The target is a bacterial DUF3303 domain-containing protein, or possibly one domain of it: MNQDQLAEKCVFNYKDTAMKFMITWSTHTANRHDVFQTFAAMTDADHETDHPGVTVIGRWHDLAAGTGVAICESDDAAAVQGWGLNWNGAIDVEVRSVLDDQEARDVIRNRLGSE

The starting design is a minibinder of 73 residues: EEEKKKKRRKKSAYIMMAFFLIPMIRNLLNMIKELEASGPEDEEEREKYEEYKAHLEELKKRLEEVKEKIKEQ

The site mixes acidic and nonpolar surface. The binder's first helix lays Met16 against target Asn31, Asp34 and Val35, Phe20 against target Thr38, Trp87 and Ala90, and Met24 against target Asp46, Thr49 and Asp50. From the second helix, His55 and Arg62 converge on the target's Asp46. All structures and changes in binding described here come from computation, not experiment. Each round mutates the parent, meaning the best design so far.

Round 1, F20V+H55F, gives a predicted loss. In the parent, Phe20 rests on target Thr38, Trp87 and Ala90, while His55 touches target Ala45 and Thr49 and hydrogen-bonds to Asp46. Phenylalanine cannot make that bond, which may be the cost, but the variant has no reliable placement and the two mutations cannot be separated.

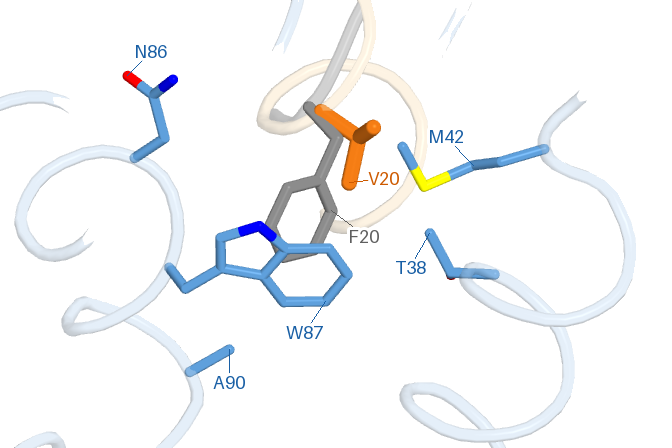
F20V overlaid on the parent's pose, with the old side chain gray, the new one orange, and target Thr38, Met42, Asn86, Trp87 and Ala90 blue. Dashes in these pictures mark polar contacts in a single prediction; a bond that most other predictions lack is treated as absent in the text.

In round 2, S12H+R26T+R62Y, the modelled interface deteriorates. The parent's Ser12 only grazes target Asp34 and its Arg26 has no lasting partner, whereas Arg62 forms a salt bridge with target Asp46. Losing that charge pair is the likeliest cause, though no dependable complex emerges to show it.

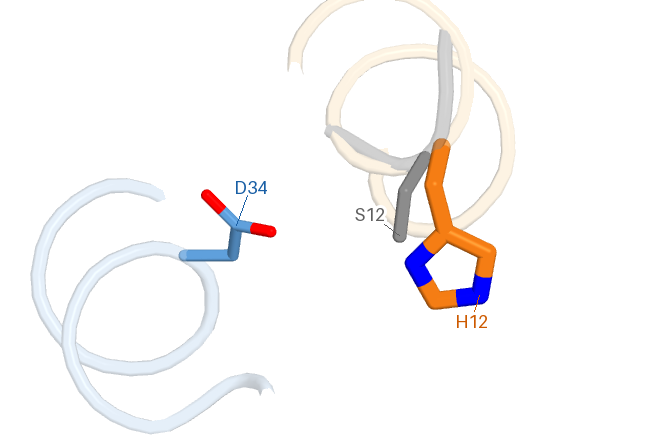
S12H beside target Asp34, superimposed on the parent's pose.

Round 3 makes R62S alone, and the result is a predicted loss. Serine is too short and carries no charge to replace the salt bridge to target Asp46. The binder's position becomes uncertain, suggesting that the arginine helps to fix it.

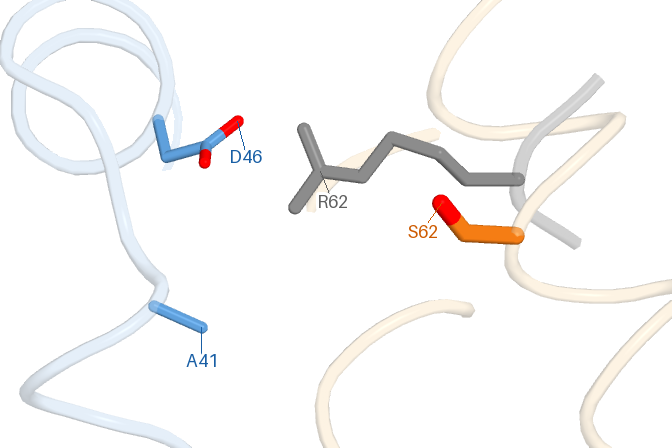
R62S with target Ala41 and Asp46.

With R62I in round 4, the modelled interface again deteriorates. Isoleucine offers nonpolar bulk but nothing to pair with the carboxylate of target Asp46, and no clear pose results. Since neither a small polar residue nor a branched hydrocarbon serves, the position appears to need arginine's reach and charge.

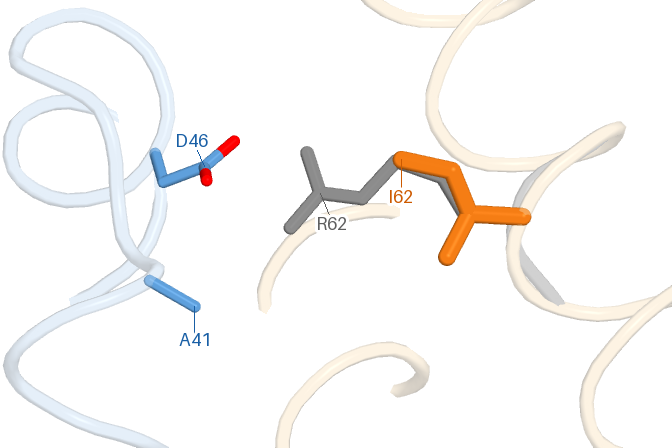
R62I near target Ala41 and Asp46, overlaid on the parent's pose.

Round 5, M24L, brings a predicted gain. Leucine lies against the same target residues as methionine: Asp46, Thr49 and Asp50. With fewer rotatable bonds, it may fill this space at a lower cost in flexibility. Nearby, binder Phe20 reaches target Met42 and binder His55 gains a hydrogen bond to target Thr49, while the bond from binder Tyr52 to target Glu48 disappears. M24L is carried forward.

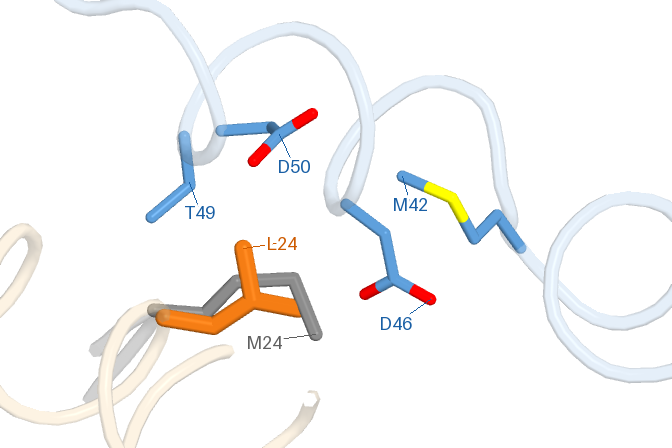
M24L among target Met42, Asp46, Thr49 and Asp50.

Round 6 combines R9A+M16I+L24F, for a predicted loss. The parent's Arg9 hardly reaches target Asp34, but its Met16 and Leu24 both sit in the interface. Isoleucine branches close to the backbone where methionine extends, and phenylalanine may crowd the space beside target Thr49. Either could be responsible, and the variant cannot be placed well enough to decide.

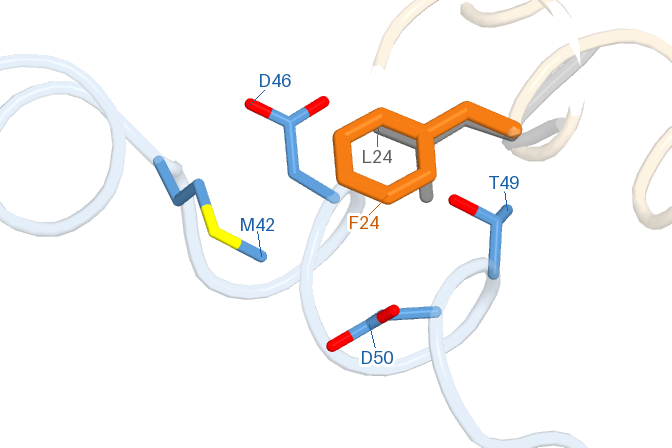
L24F with target Met42, Asp46, Thr49 and Asp50.

In round 7, R9Q+P23R, the modelled interface improves. Binder Gln9 skims target Asp34 as arginine did, and Arg23 takes over proline's contact with target Asn86. Binder Asn27 and Leu28 lose their packing against target Pro52 and Thr49, respectively, so the contacts do not explain the gain. Removing a proline may regularize the helix, and a positive charge there may suit the acidic site, but neither mutation is tested alone. Both enter the parent.

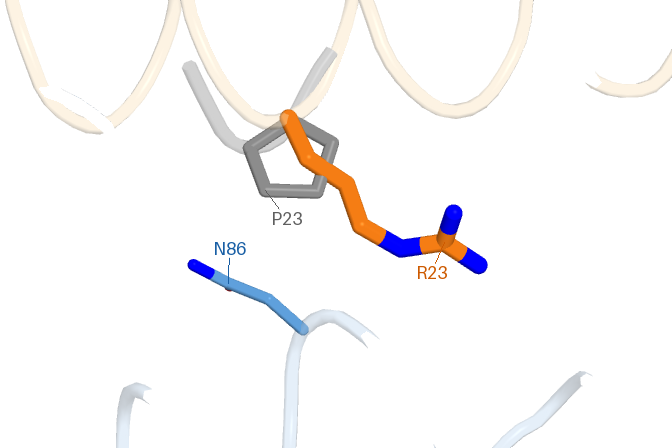
P23R beside target Asn86.

F20T, in round 8, yields a predicted gain. In the current parent, Phe20 touches target Thr38, Met42, Asp50 and Trp87, of which threonine keeps Thr38 and Met42. Binder Ala13 now meets target Asp34, and binder Met16 and Met17 meet target Thr38. In exchange, Met16 leaves target Asn31, and binder Met31 leaves target Thr49 and Pro52. A smaller side chain plausibly lets this stretch of helix settle closer, which shows why a large residue with broad contacts need not be the best fit. Thr20 is kept.

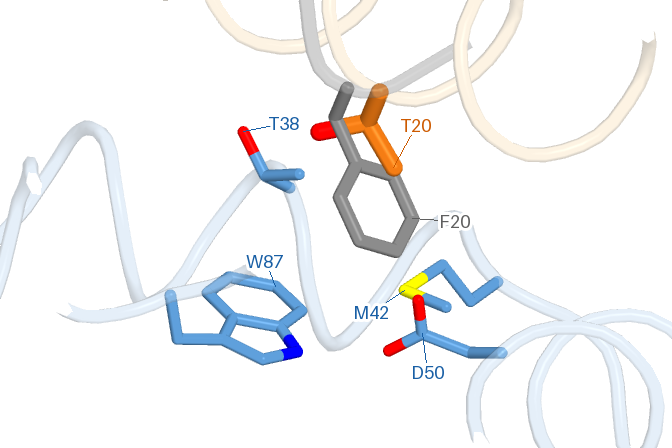
F20T with target Thr38, Met42, Asp50 and Trp87.

Round 9, M16F+L28K+E64K, produces a large predicted loss. The parent's Met16 lies across target Asp34, Val35 and Thr38, its Leu28 is back in touch with target Thr49, and its Glu64 has no regular partner. Putting a rigid ring and a charge at packing positions seems more disruptive than the change at 64, although the variant offers no trustworthy pose to inspect.

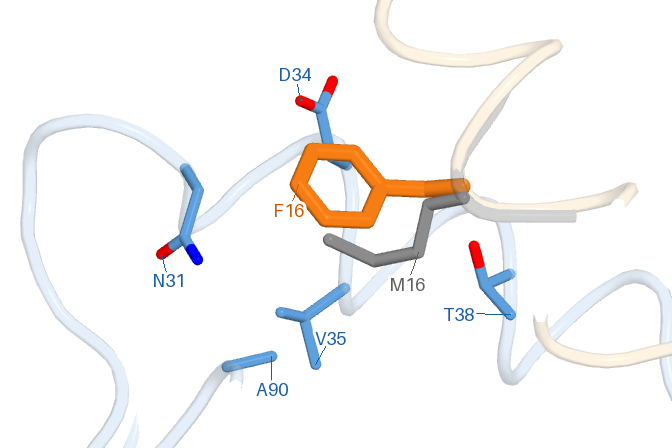
M16F on the parent's pose, with target Asn31, Asp34, Val35, Thr38 and Ala90.

Round 10 applies M16F+L28K, and the modelled interface deteriorates sharply. The binder again fails to settle on the target, so E64K is not needed for the damage. Altering the side chains that face target Val35 and Thr49 is enough, though this pair does not reveal the share of each.

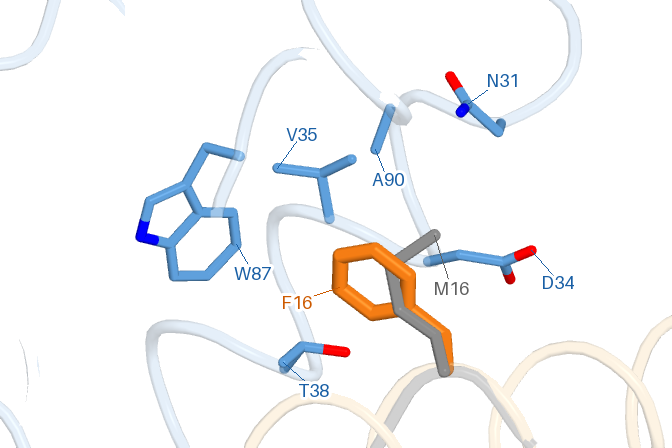
M16F superimposed on the parent's pose near target Asp34, Val35, Thr38 and Trp87.

For A13H+R23T in round 11, the outcome is a predicted loss. In this parent, Arg23 forms a salt bridge with target Asp50 and hydrogen-bonds to the backbone of Asn86, whereas threonine merely touches Asn86. Binder His13 meets target Gln37 where alanine met Asp34. Binder Met17 lets go of target Gln37 and Thr38, and binder Thr20 of target Met42, while Met16 regains target Asn31. Both the missing polar bonds and a helix displaced by histidine are plausible causes.

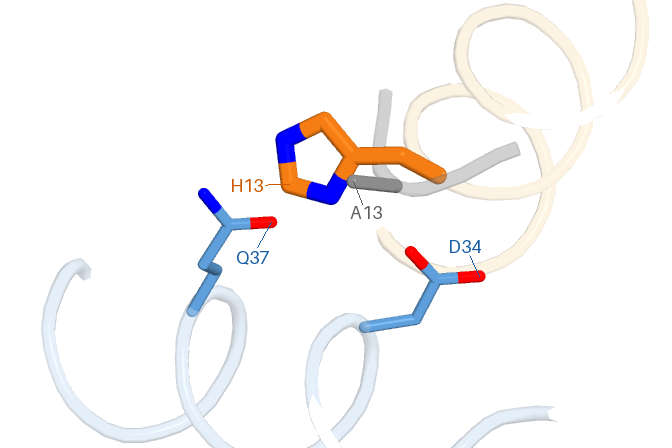
A13H with target Asp34 and Gln37.

Round 12, D42S, gives a large predicted loss. This binder loop residue makes no persistent contact with the target as either aspartate or serine, so the interface offers no explanation. Aspartate often stabilizes turns and the starts of helices, and it may help to orient the binder's second helix.

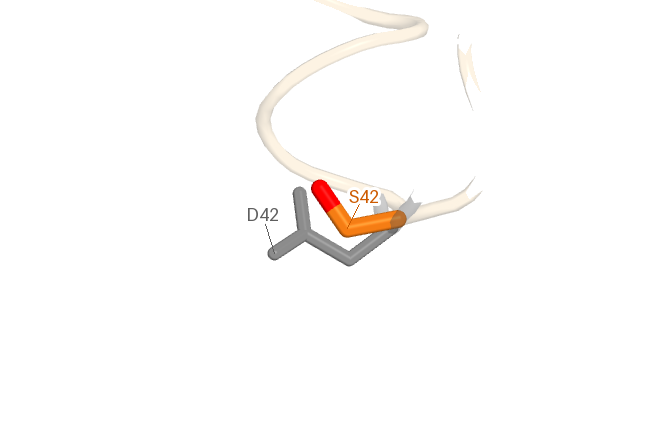
D42S with the parent laid onto the new pose and no target residue close enough to draw.

In round 13, M16F alone, the modelled interface deteriorates severely. Methionine's flexible chain fits along target Asp34, Val35 and Thr38, and with phenylalanine no convincing pose remains. The ring is probably too wide or too rigid for that surface. This mutation could account for rounds 9 and 10, although that does not clear L28K.

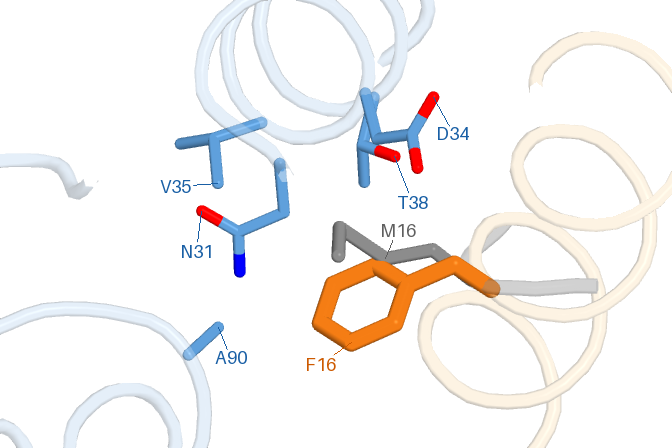
M16F overlaid on the parent's pose beside target Asn31, Asp34, Val35, Thr38 and Ala90.

L24A, in round 14, incurs a large predicted loss. A methyl group cannot span the surface that leucine covers on target Asp46, Thr49 and Asp50, and the binder loses its defined placement. Although these target residues are polar, their carbon atoms apparently provide a packing surface that needs covering.

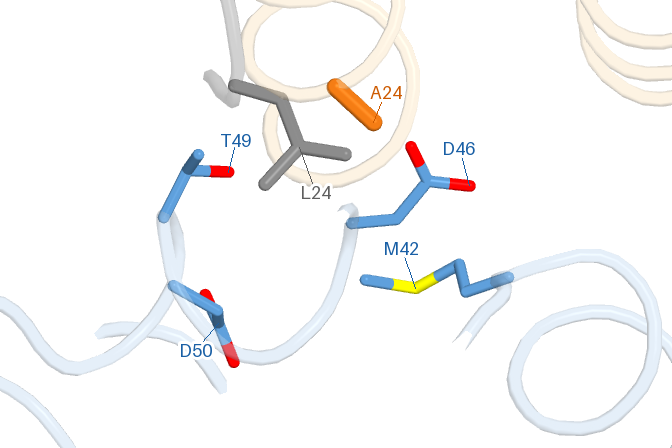
L24A among target Met42, Asp46, Thr49 and Asp50.

Round 15 introduces P40L, and the modelled interface deteriorates markedly. Neither residue at this binder loop position engages the target, and the only contact lost is between binder Leu28 and target Thr49. That seems too little to explain the result. Proline's restricted backbone may instead help to shape the turn between the helices.

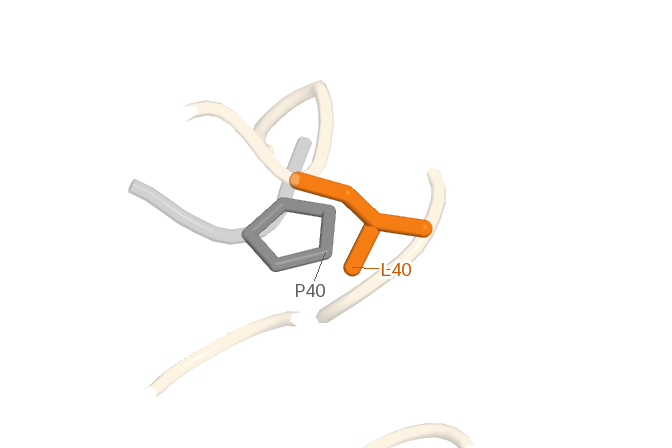
P40L, with the parent superimposed on the new pose and the target too distant to draw.

Round 16, A13N+N27Q+L28K, results in a large predicted loss. In the parent, Ala13 touches target Asp34, Asn27 hydrogen-bonds to the backbone of target Thr49, and Leu28 leans on that same threonine. The variant has no reliable pose. Lysine may be a poor substitute at a nonpolar contact, but this round alone cannot assign the blame.

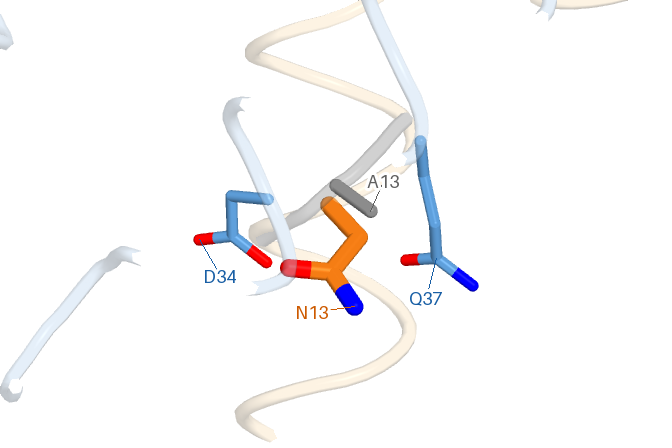
A13N near target Asp34 and Gln37, overlaid on the parent's pose.

In round 17, A13N+T20V+N27Q, the modelled interface improves. Binder Asn13 keeps the contact with target Asp34 and extends to Gln37. Val20, similar in shape to threonine but nonpolar, stays against target Thr38 and Met42. Gln27 trades the backbone hydrogen bond for packing against target Thr49 and Pro52. No single mutation can take the credit, and all are carried forward. Because A13N and N27Q also appear in round 16, suspicion there falls on L28K, although position 20 differs too. Valine's acceptance here likewise points toward H55F in round 1, albeit in another background.

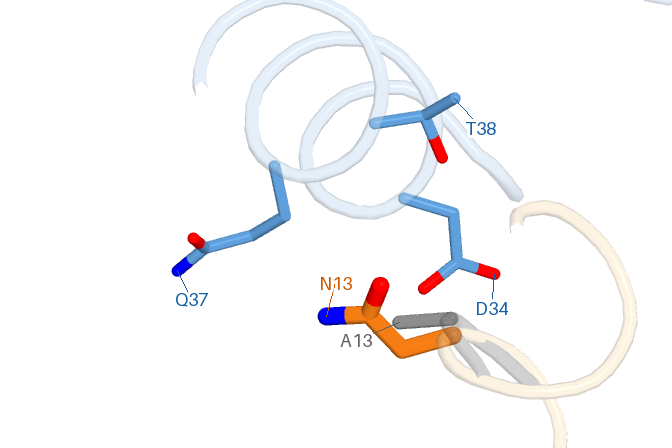
A13N with target Asp34, Gln37 and Thr38.

Round 18, N13S+M16V+S38G, gives a predicted loss. Binder Ser13 gains hydrogen bonds to target Asp34 and Gln37, and binder His55 gains a bond to target Thr49. However, Val16 no longer reaches target Val35, and glycine at binder position 38, which has no stable target contact, may loosen the end of the helix. The added hydrogen bonds apparently do not make up for reduced packing or a less stable scaffold.

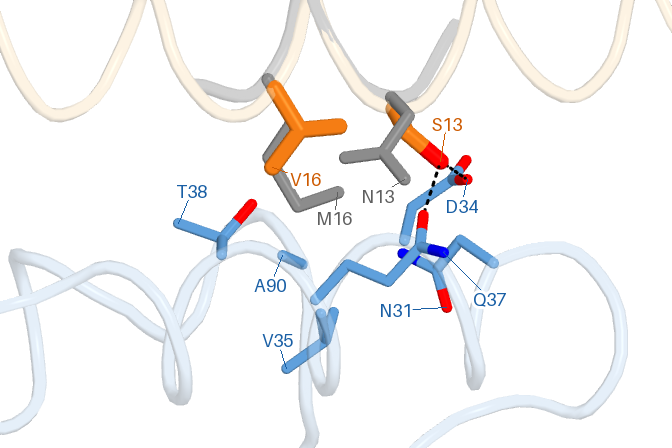
M16V and N13S with target Asn31, Asp34, Val35, Gln37, Thr38 and Ala90.

The best design is that of round 17, which carries R9Q+A13N+F20V+P23R+M24L+N27Q and shows a large predicted gain over the start, with a confidently modelled interface. Its sequence is: EEEKKKKRQKKSNYIMMAFVLIRLIRQLLNMIKELEASGPEDEEEREKYEEYKAHLEELKKRLEEVKEKIKEQ

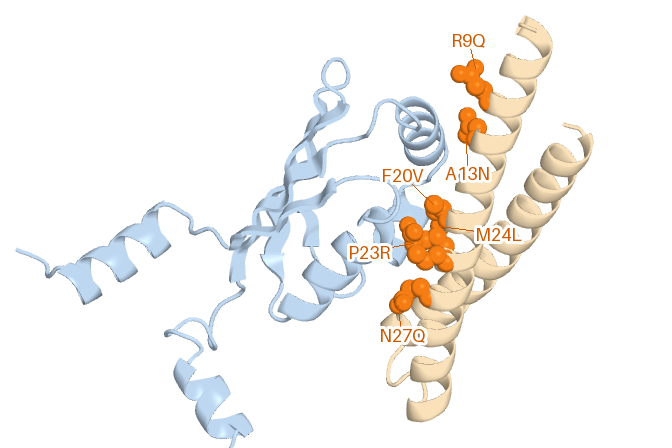
The whole final complex, with the target pale blue, the binder pale orange, and the side chains that differ from the start as orange spheres.

The predictions favor a helix that presents aliphatic side chains of closely matched size to this target. Binder position 16 suits a long, flexible methionine across target Asp34, Val35 and Thr38. Position 20 suits a small branched residue, valine or threonine, against target Thr38 and Met42, and position 24 suits leucine against target Asp46, Thr49 and Asp50. On one side of this core, binder Ser12, Asn13 and Met17 engage the target's Asp34, Gln37 and Thr38 patch. On the other, binder Gln27 and Leu28 cover target Thr49, with the glutamine also reaching Pro52.

The models also favor charged and hydrogen-bonding partners for the target's carboxylates. Binder Arg23 pairs with target Asp50, while Arg62 and His55 hold target Asp46, and the arginines are long enough to bond to the target backbone as well, at Asn86 and Ala41 respectively. The predictions argue against phenylalanine at binder position 16, alanine at 24 and removal of Arg62, and less directly against lysine at 28 and phenylalanine at 24 or 55. They also favor keeping the binder's Pro40 and Asp42, loop residues that matter to the modelled complex without making any lasting contact with the target.